# Designing an antibody against a BLUF domain protein

The starting design is an antibody Fv modelled against a BLUF domain-containing protein from Parvibaculaceae. Its VH loops sit mainly on a helix, while VL covers neighbouring strands and reaches a second helix. All structures and binding effects here are computational estimates that no experiment has checked.

Target: MAFCQLAYVSDVSGANGCYHPDDLSHLVACARRNNVRDGITGILLTGNRGFIQVIEGPRMAVLSLFDRLESDPRHENLVVLHKGDAQLRAFPETPLSVRAASPDTIHQLETALPPLGTGLCAKLTTEAASLV

Starting design: VH: DVQLQESGPSLVKPSQTLSLTCSVTGDSVLNDFWSWIRKFPGNRLEYMGYVRTSGKAVYNPSLKSRISITRDTSKNQYYLDLNSVTTEDTATYYCANYELEYWGQGTLVTVSA VL: DIVLTQSPATLSVTPGNSVSLSCRASQSVKRRLHWYQQKSHESPRLLIKAAGLRMSGIPSRFSGSGSGTDFTLSINSVETEDFGMYFCQQQYNNQWTFGGGTKLEIK

Here is the predicted structure of the unmutated complex.
């Protein structure tokens, strides 16, 4: 069974461009429950003024989540970095891994070449492990 | 492979509504968001808007009062309606997916009395 | 409104030489800037996404760089198949503005 993988970058909305820590914690808990329900796995990198997220799972579930994310007022200026099919999940058994990342780390990931797959996903996994 | 094809009239009179169809083959219209883009004489491109899988659309603010993008999942098609056209709307109209990776061949629409 | 200014408007080059095409935004678009090629009688073709991510199937002689307001598409060792129009596009706000284009032609 093939899984859809979608990666995007976006900016935090609002005058200051920053999320309150308590708001992010609640958002993450809600997203994890929804992702378990929908068979979605992934990772969210949160920076001072932006997000990078990878979501993966059944195509219709991923696209339905992306529809909600794309219209979510908490972020803006969203650009899809990668969308494609894969035979294996990059983040198996992980409904949503969340990592705070420096602006430098987010910039490096935005400039990475290759497409989503082993290259980008491996880098995200390595960054998460090295920062814990 | 995903293929997109525009269809509709090649000539429209001023003040009328320009209506175009994009037929999607090789994938379901539910499997992406779908865009309209136009190219004016003189090689100027303009992004017009897209429709989401939910059926809701997002439009270029410059066109918002005149444009409607809709879809019909049973026909695997999506549509452009542009109201109150003038000769300045003469262009080649393209359908494309959200990421602008797959494009139709384009259809020239001339607005003329 | 965000305006993208491409320069030069026309660039004449002998095949085998390298060129750089410029796109300047009227305000920062971060790295949300894309590059397209359009040859005569063809539809546009996405080359580079997000300033520097080359699309699958695009030759390695194409590369993109820049962030903020200044962006460059570079073509190393131009081939005859590369002649045509090149457009940049920002997706930083919901206008999704295209630049005016650069025509790459044989010298």

Numbering is sequential along each chain. Antibody residues are marked VH or VL, and unmarked residues belong to the target. VH meets the helix at Phe66, Asp67 and Glu70, while VL pairs positive charges with Asp11 and touches the strand around Val79 and Val80. Each design is built from, and compared with, the best so far, called the incumbent.

## The helix face and adjoining strands

What happens when VH Phe33→Pro joins VL Arg32→Ala and Tyr92→Lys?

Result: The design ranks lower. VH Phe33 lies against Phe66, Asp67 and Glu70, whereas proline only grazes Phe66. Alanine at VL 32 gives up the salt bridge to Asp11, a hydrogen bond to the Asn77 backbone and contact with Val9. VL Lys92 still meets Asn77, so the two shortened side chains are the likelier causes.

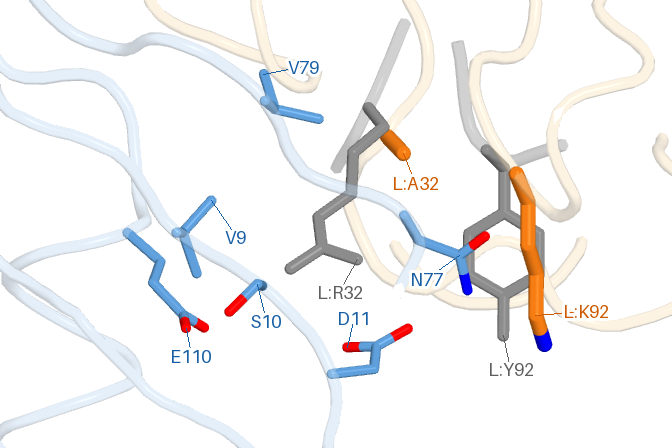
VL Arg32→Ala and Tyr92→Lys near Asp11, Asn77 and Val79, with old side chains gray, new ones orange and target residues blue. The close-ups each come from a single predicted structure, whose polar contacts are dashed; the discussion ignores those that don't recur across predictions.

How do VH Arg52→His, VH Tyr98→Ile and VL Lys49→Phe fare together?

Result: They score far below the incumbent, and the model cannot place the antibody reliably. In the incumbent, VH Arg52 forms a salt bridge with Glu70, VH Tyr98 hydrogen-bonds to the same carboxylate, and the framework residue VL Lys49 bonds to the Val80 backbone. Isoleucine and phenylalanine side chains cannot make such bonds, which may contribute.

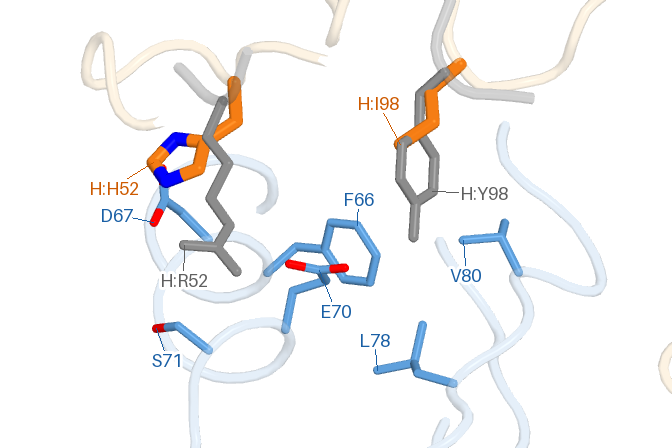
VH Arg52→His and Tyr98→Ile, overlaid on the earlier pose near Phe66, Glu70 and Val80.

What about VH Ser54→Asn and Tyr98→Val with VL Lys49→Ile?

Result: The design underperforms badly in silico. Its position is uncertain, so only the original contacts offer clues. VH Ser54 hydrogen-bonds to Asp67, and asparagine may need a different geometry to do so. The other two substitutions again remove groups that bond to Glu70 and Val80.

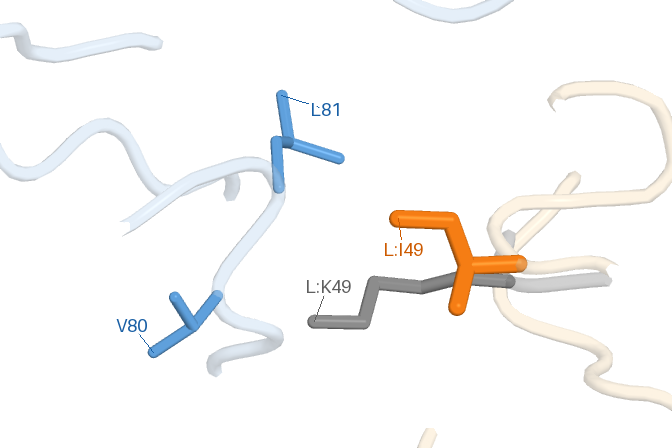
VL Lys49→Ile, overlaid on the earlier pose beside Val80 and Leu81.

Where does VH Ser54→Val paired with VL Asn93→Ser rank?

Result: It ranks far lower, with no dependable binding mode. Valine lacks the hydroxyl that VH Ser54 offers Asp67, while VL Asn93 only brushes Asn77 to begin with. The serine's loss is the more plausible cause, though the pair is not separated.

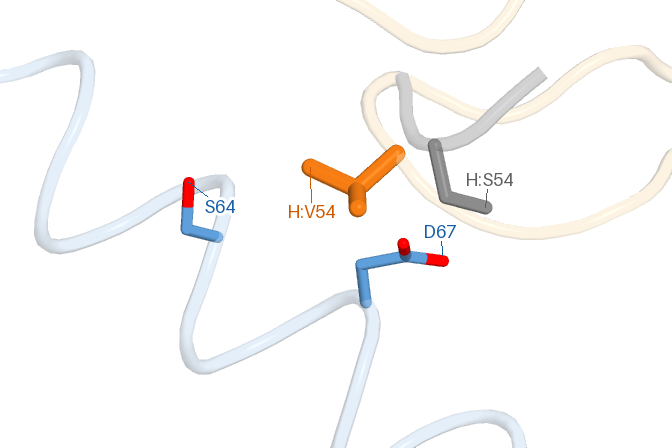
VH Ser54→Val beside Ser64 and Asp67.

What follows from VH Phe33→Ile, VH Tyr98→Phe and VL Arg31→Met?

Result: Predicted affinity falls. VH Ile33 reaches only Phe66. VH Phe98 stays against Phe66 and Val80 but has no hydroxyl for Glu70, and VH Thr53 and Ser54 each lose a hydrogen bond to Asp67. VL Met31 keeps Thr111 and trades His107 for Glu110. The pattern suggests that nonpolar contact alone serves this acidic helix poorly.

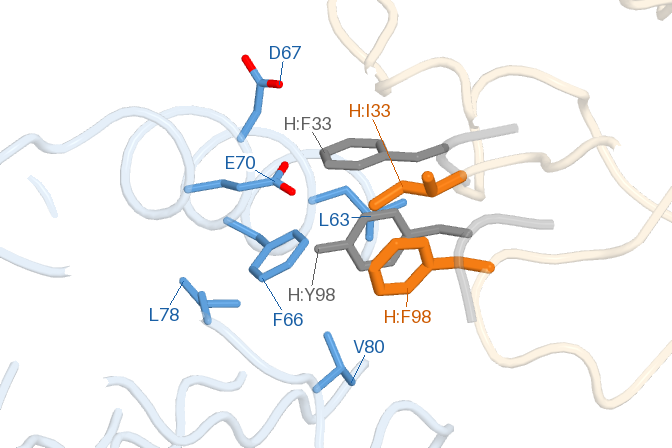
VH Tyr98→Phe and Phe33→Ile around Phe66, Asp67, Glu70 and Val80.

How does the antibody respond to VH Phe33→Tyr with VL Leu53→Phe and Arg54→Asp?

Result: It scores far below the incumbent and has no well-defined placement. VH 33 gains a hydroxyl at the helix face, and a ring replaces the VL leucine that touches Leu81 and Leu113. VL Arg54 has no lasting target contact for the charge reversal to break. These contacts do not explain so large a drop.

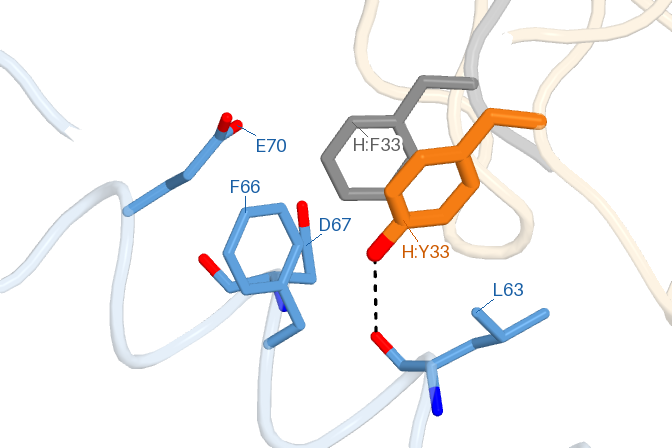
VH Phe33→Tyr beside Leu63, Phe66, Asp67 and Glu70.

## CDR-H1 and its surroundings

What do VH Asp32→Ile, VH Tyr98→Phe and VL Gly52→Glu do?

Result: The design ranks lower. VH Ile32 exchanges a salt bridge with Lys83 for contact with Leu63 and Phe66, and VL Glu52 newly touches Thr111. VH Phe98 keeps only Val80, while VH Ser54 loses its bonds to Asp67. The added packing apparently does not repay the lost polar interactions.

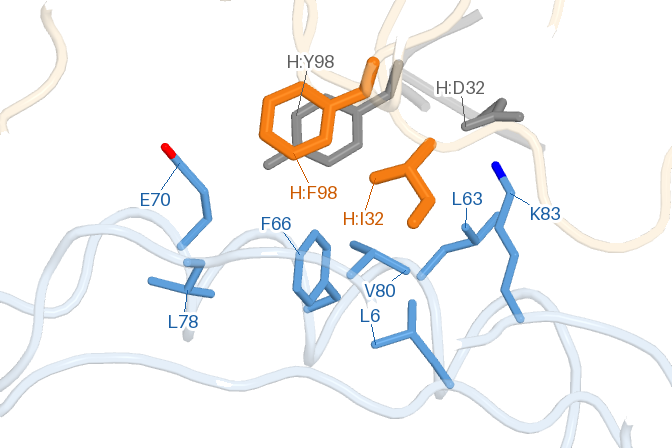
VH Tyr98→Phe and Asp32→Ile near Leu63, Phe66, Glu70 and Lys83.

What is the effect of VH Asn31→Gly with VL Val29→Ile?

Result: The design outperforms the incumbent in silico, and both substitutions carry forward. VH Asn31 rests against Arg59 and Leu63, whereas glycine hydrogen-bonds through its backbone to Arg59 and Lys83. Having no side chain may let the loop settle closer to these basic residues. VL 29 makes no stable target contact in either form, so any contribution from it is probably indirect.

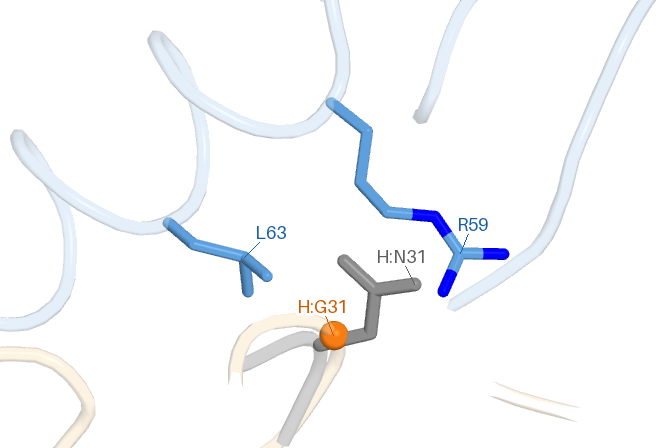
VH Asn31→Gly beside Arg59 and Leu63.

How does VH Asp32→Gln perform alongside VL Leu53→Phe?

Result: Predicted affinity drops. Neutral glutamine cannot keep the salt bridge to Lys83 and only skims that residue, Arg59 and Leu63. VL Phe53 meets Pro115 in place of Leu81. As with isoleucine at VH 32, the loss of negative charge is a plausible cost.

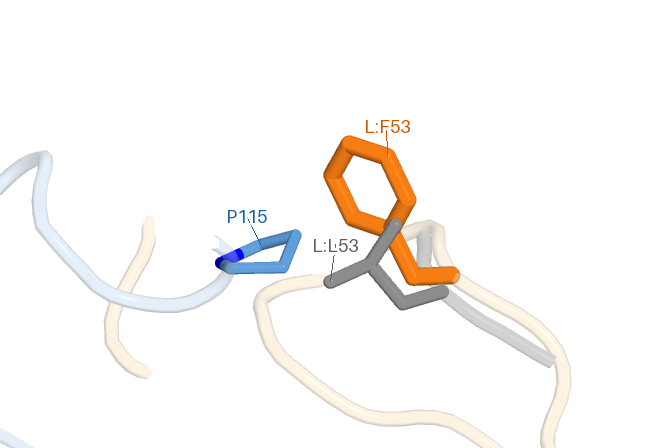
VL Leu53→Phe near Pro115, with the old binder overlaid on the new pose.

What comes of VH Gly31→Asn together with VH Val58→Ser?

Result: The pair scores below the incumbent. The restored asparagine touches Arg59 and bonds to it through the backbone, but the bond to Lys83 disappears, as does a salt bridge from VH Asp27 to Arg59. VH 58 stays off the target. Since VL Ile29 is still present, this points toward glycine as the useful part of the earlier pair without proving it.

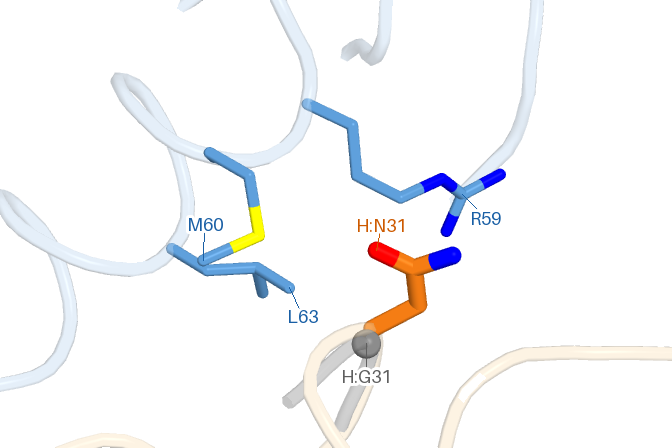
VH Gly31→Asn near Arg59, Met60 and Leu63.

## Around Asp67 and Glu70

How do VH Phe33→Tyr and Tyr98→Ser compare with the incumbent?

Result: They rank lower. VH Tyr33 stays against Phe66 and Asp67 and adds hydrogen bonding to the helix backbone at Leu63 and Asp67, so tyrosine can fit here. VH Ser98, however, retains none of the contacts with Phe66, Glu70 and Val80. Removing that ring probably outweighs the new bonds.

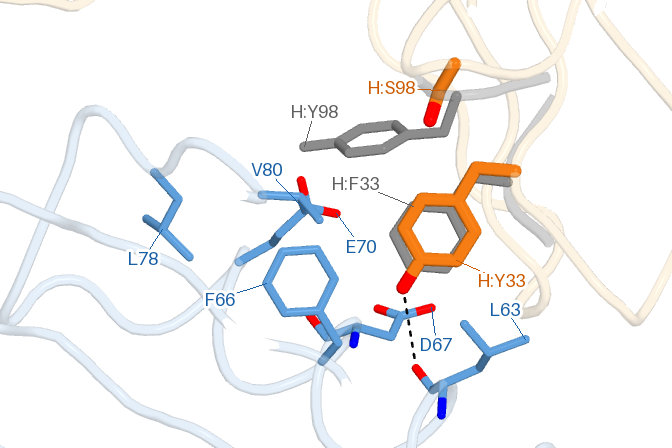
VH Phe33→Tyr and Tyr98→Ser near Leu63, Phe66, Glu70 and Val80.

And VH Arg52→Asp combined with VH Tyr98→Val?

Result: Predicted affinity falls sharply, and the model settles on no trustworthy arrangement. Aspartate puts a negative charge where arginine pairs with Glu70 and touches Asp67. Valine removes another of Glu70's partners. Repulsion from the acidic patch is a reasonable, unconfirmed explanation.

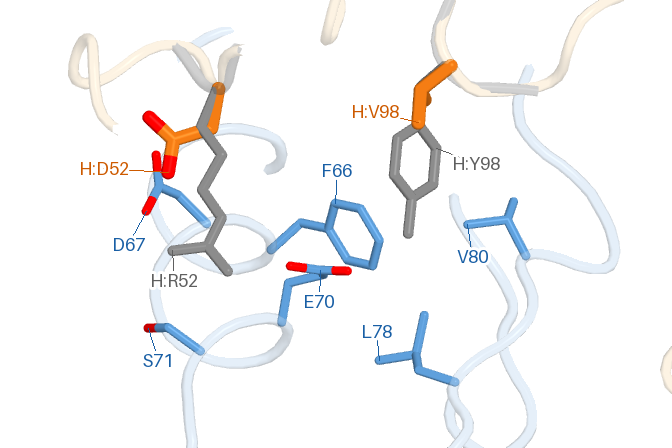
VH Arg52→Asp and Tyr98→Val, overlaid on the earlier pose near Asp67, Glu70 and Val80.

What happens with VH Phe33→Val, VL Arg54→Met and VL Gln91→Ala?

Result: The design ranks far lower and cannot be positioned with confidence. Smaller side chains replace both the VH ring on the helix and the VL glutamine against Val79, possibly leaving gaps on both sides of the interface. VL Arg54 has no persistent contact to lose.

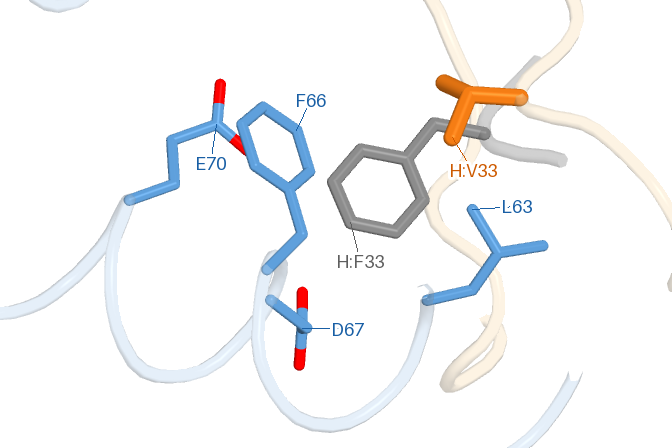
VH Phe33→Val facing Phe66, Asp67 and Glu70.

How does a design with VH Arg52→Ala, VH Lys56→Arg and VL Trp96→Arg score?

Result: It scores above the incumbent and replaces it, with all three substitutions kept. VH Ala52 gives up the Glu70 salt bridge and only brushes Asp67. But VH Arg56, unlike the lysine before it, engages the helix: it forms salt bridges with Asp67 and Glu70, bonds to the Asp67 backbone and touches Ser71. The positive charge seems to work better from this position, perhaps with alanine making room. VL 96 makes no regular target contact before or after, so its role is unclear.

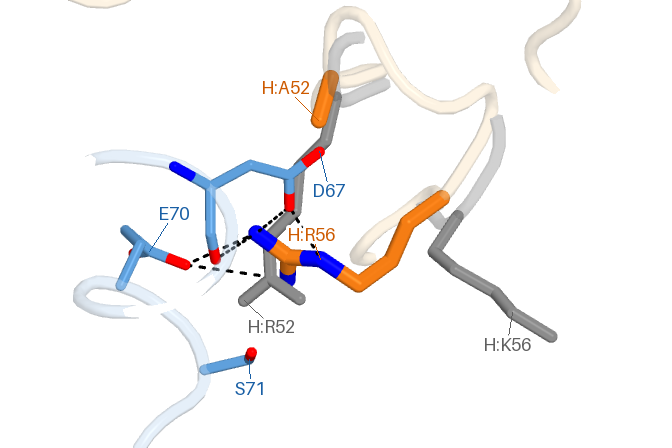
VH Arg52→Ala and Lys56→Arg near Asp67, Glu70 and Ser71.

What results from VH Ser54→Arg and Arg56→Gly with VL Gly52→Thr?

Result: The design underperforms in silico. VH Arg54 replaces serine's hydrogen bonds with a salt bridge to Asp67, but it also approaches the like-charged Arg68. VH Gly56 loses all of arginine's contacts, and VL Thr52 loses a faint one with Thr111. An arginine at VH 54 appears less well placed than one that spans both acids.

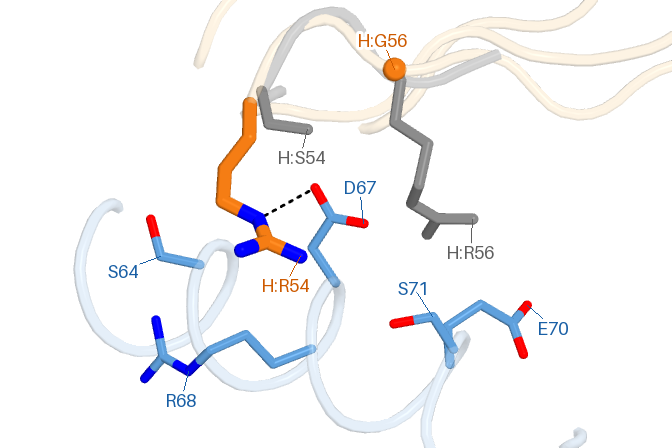
VH Ser54→Arg and Arg56→Gly near Asp67, Arg68, Glu70 and Ser71.

Where do VH Gly31→Asn, VH Arg56→Lys and VL Asn94→Lys leave the design?

Result: It ranks lower. VH Lys56 pairs with Asp67 and bonds to Ser71 but misses Glu70, perhaps because one amino group cannot span what arginine's broad guanidinium does. VH Asn31 again comes with lost bonds to Lys83 and between VH Asp27 and Arg59. VL Lys94 only grazes Glu70. Either VH reversion could account for the decline.

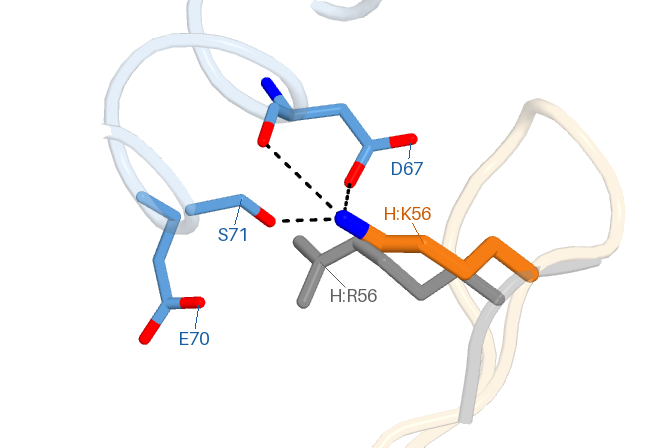
VH Arg56→Lys beside Asp67, Glu70 and Ser71.

## The VL side of the interface

What is the outcome of VL Leu53→Glu with VL Tyr92→Glu?

Result: Predicted affinity falls. VL Glu92 gives up contact with Asn77 and sits near Asp11, where like charges probably repel. VL Glu53 meets Pro115 instead of lightly touching Leu81, Glu110 and Leu113. The hydrogen bond from VL Lys49 to the Val80 backbone also disappears.

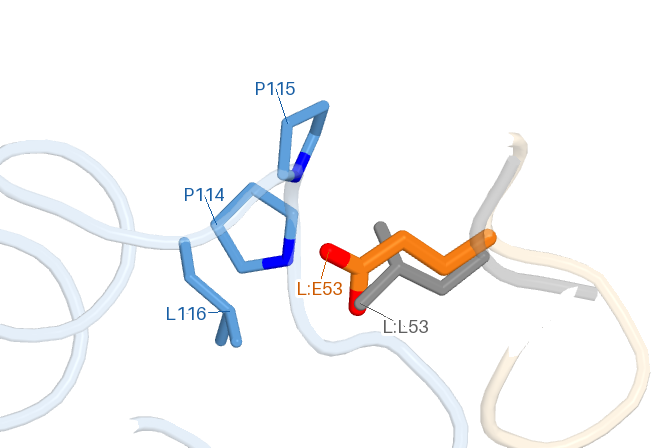
VL Leu53→Glu near Pro114, Pro115 and Leu116, with the old binder overlaid on the new pose.

## What the target asks of a binder

The best design carries VH Asn31→Gly, Arg52→Ala and Lys56→Arg, with VL Val29→Ile and Trp96→Arg. It ranks far above the start, and its predicted interface is moderately confident.

Final design: VH: DVQLQESGPSLVKPSQTLSLTCSVTGDSVLGDFWSWIRKFPGNRLEYMGYVATSGRAVYNPSLKSRISITRDTSKNQYYLDLNSVTTEDTATYYCANYELEYWGQGTLVTVSA VL: DIVLTQSPATLSVTPGNSVSLSCRASQSIKRRLHWYQQKSHESPRLLIKAAGLRMSGIPSRFSGSGSGTDFTLSINSVETEDFGMYFCQQQYNNQRTFGGGTKLEIK

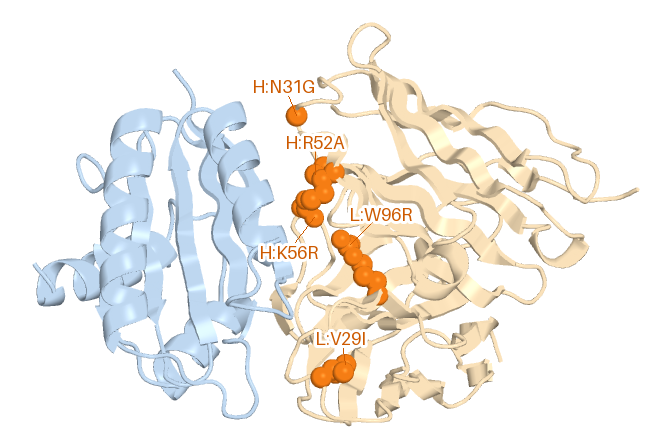
The final complex, with the target pale blue, the binder pale orange and side chains that differ from the start as orange spheres.

The predictions favor positive charge and hydrogen-bond donors at Asp67 and Glu70, supplied by VH Arg56, Ser54, Tyr50 and Tyr98. They also favor aromatic rings against Phe66, from VH Phe33 and Tyr98, with the tyrosine reaching Val80 as well. Arg59 and Lys83 suit the acidic VH Asp27 and Asp32 and a glycine at VH 31. On the VL side, Lys30 and Arg32 pair with Asp11, Lys49 bonds to the Val80 backbone, and Tyr92 rests against Asn77.

The models argue against shrinking the two VH rings, removing the hydroxyl at VH 54 or 98, neutralizing VH Asp32, and placing acids near Asp11, Asp67 or Glu70. Every design changes several residues at once, so these preferences are inferred from combinations, and none is established for a single position.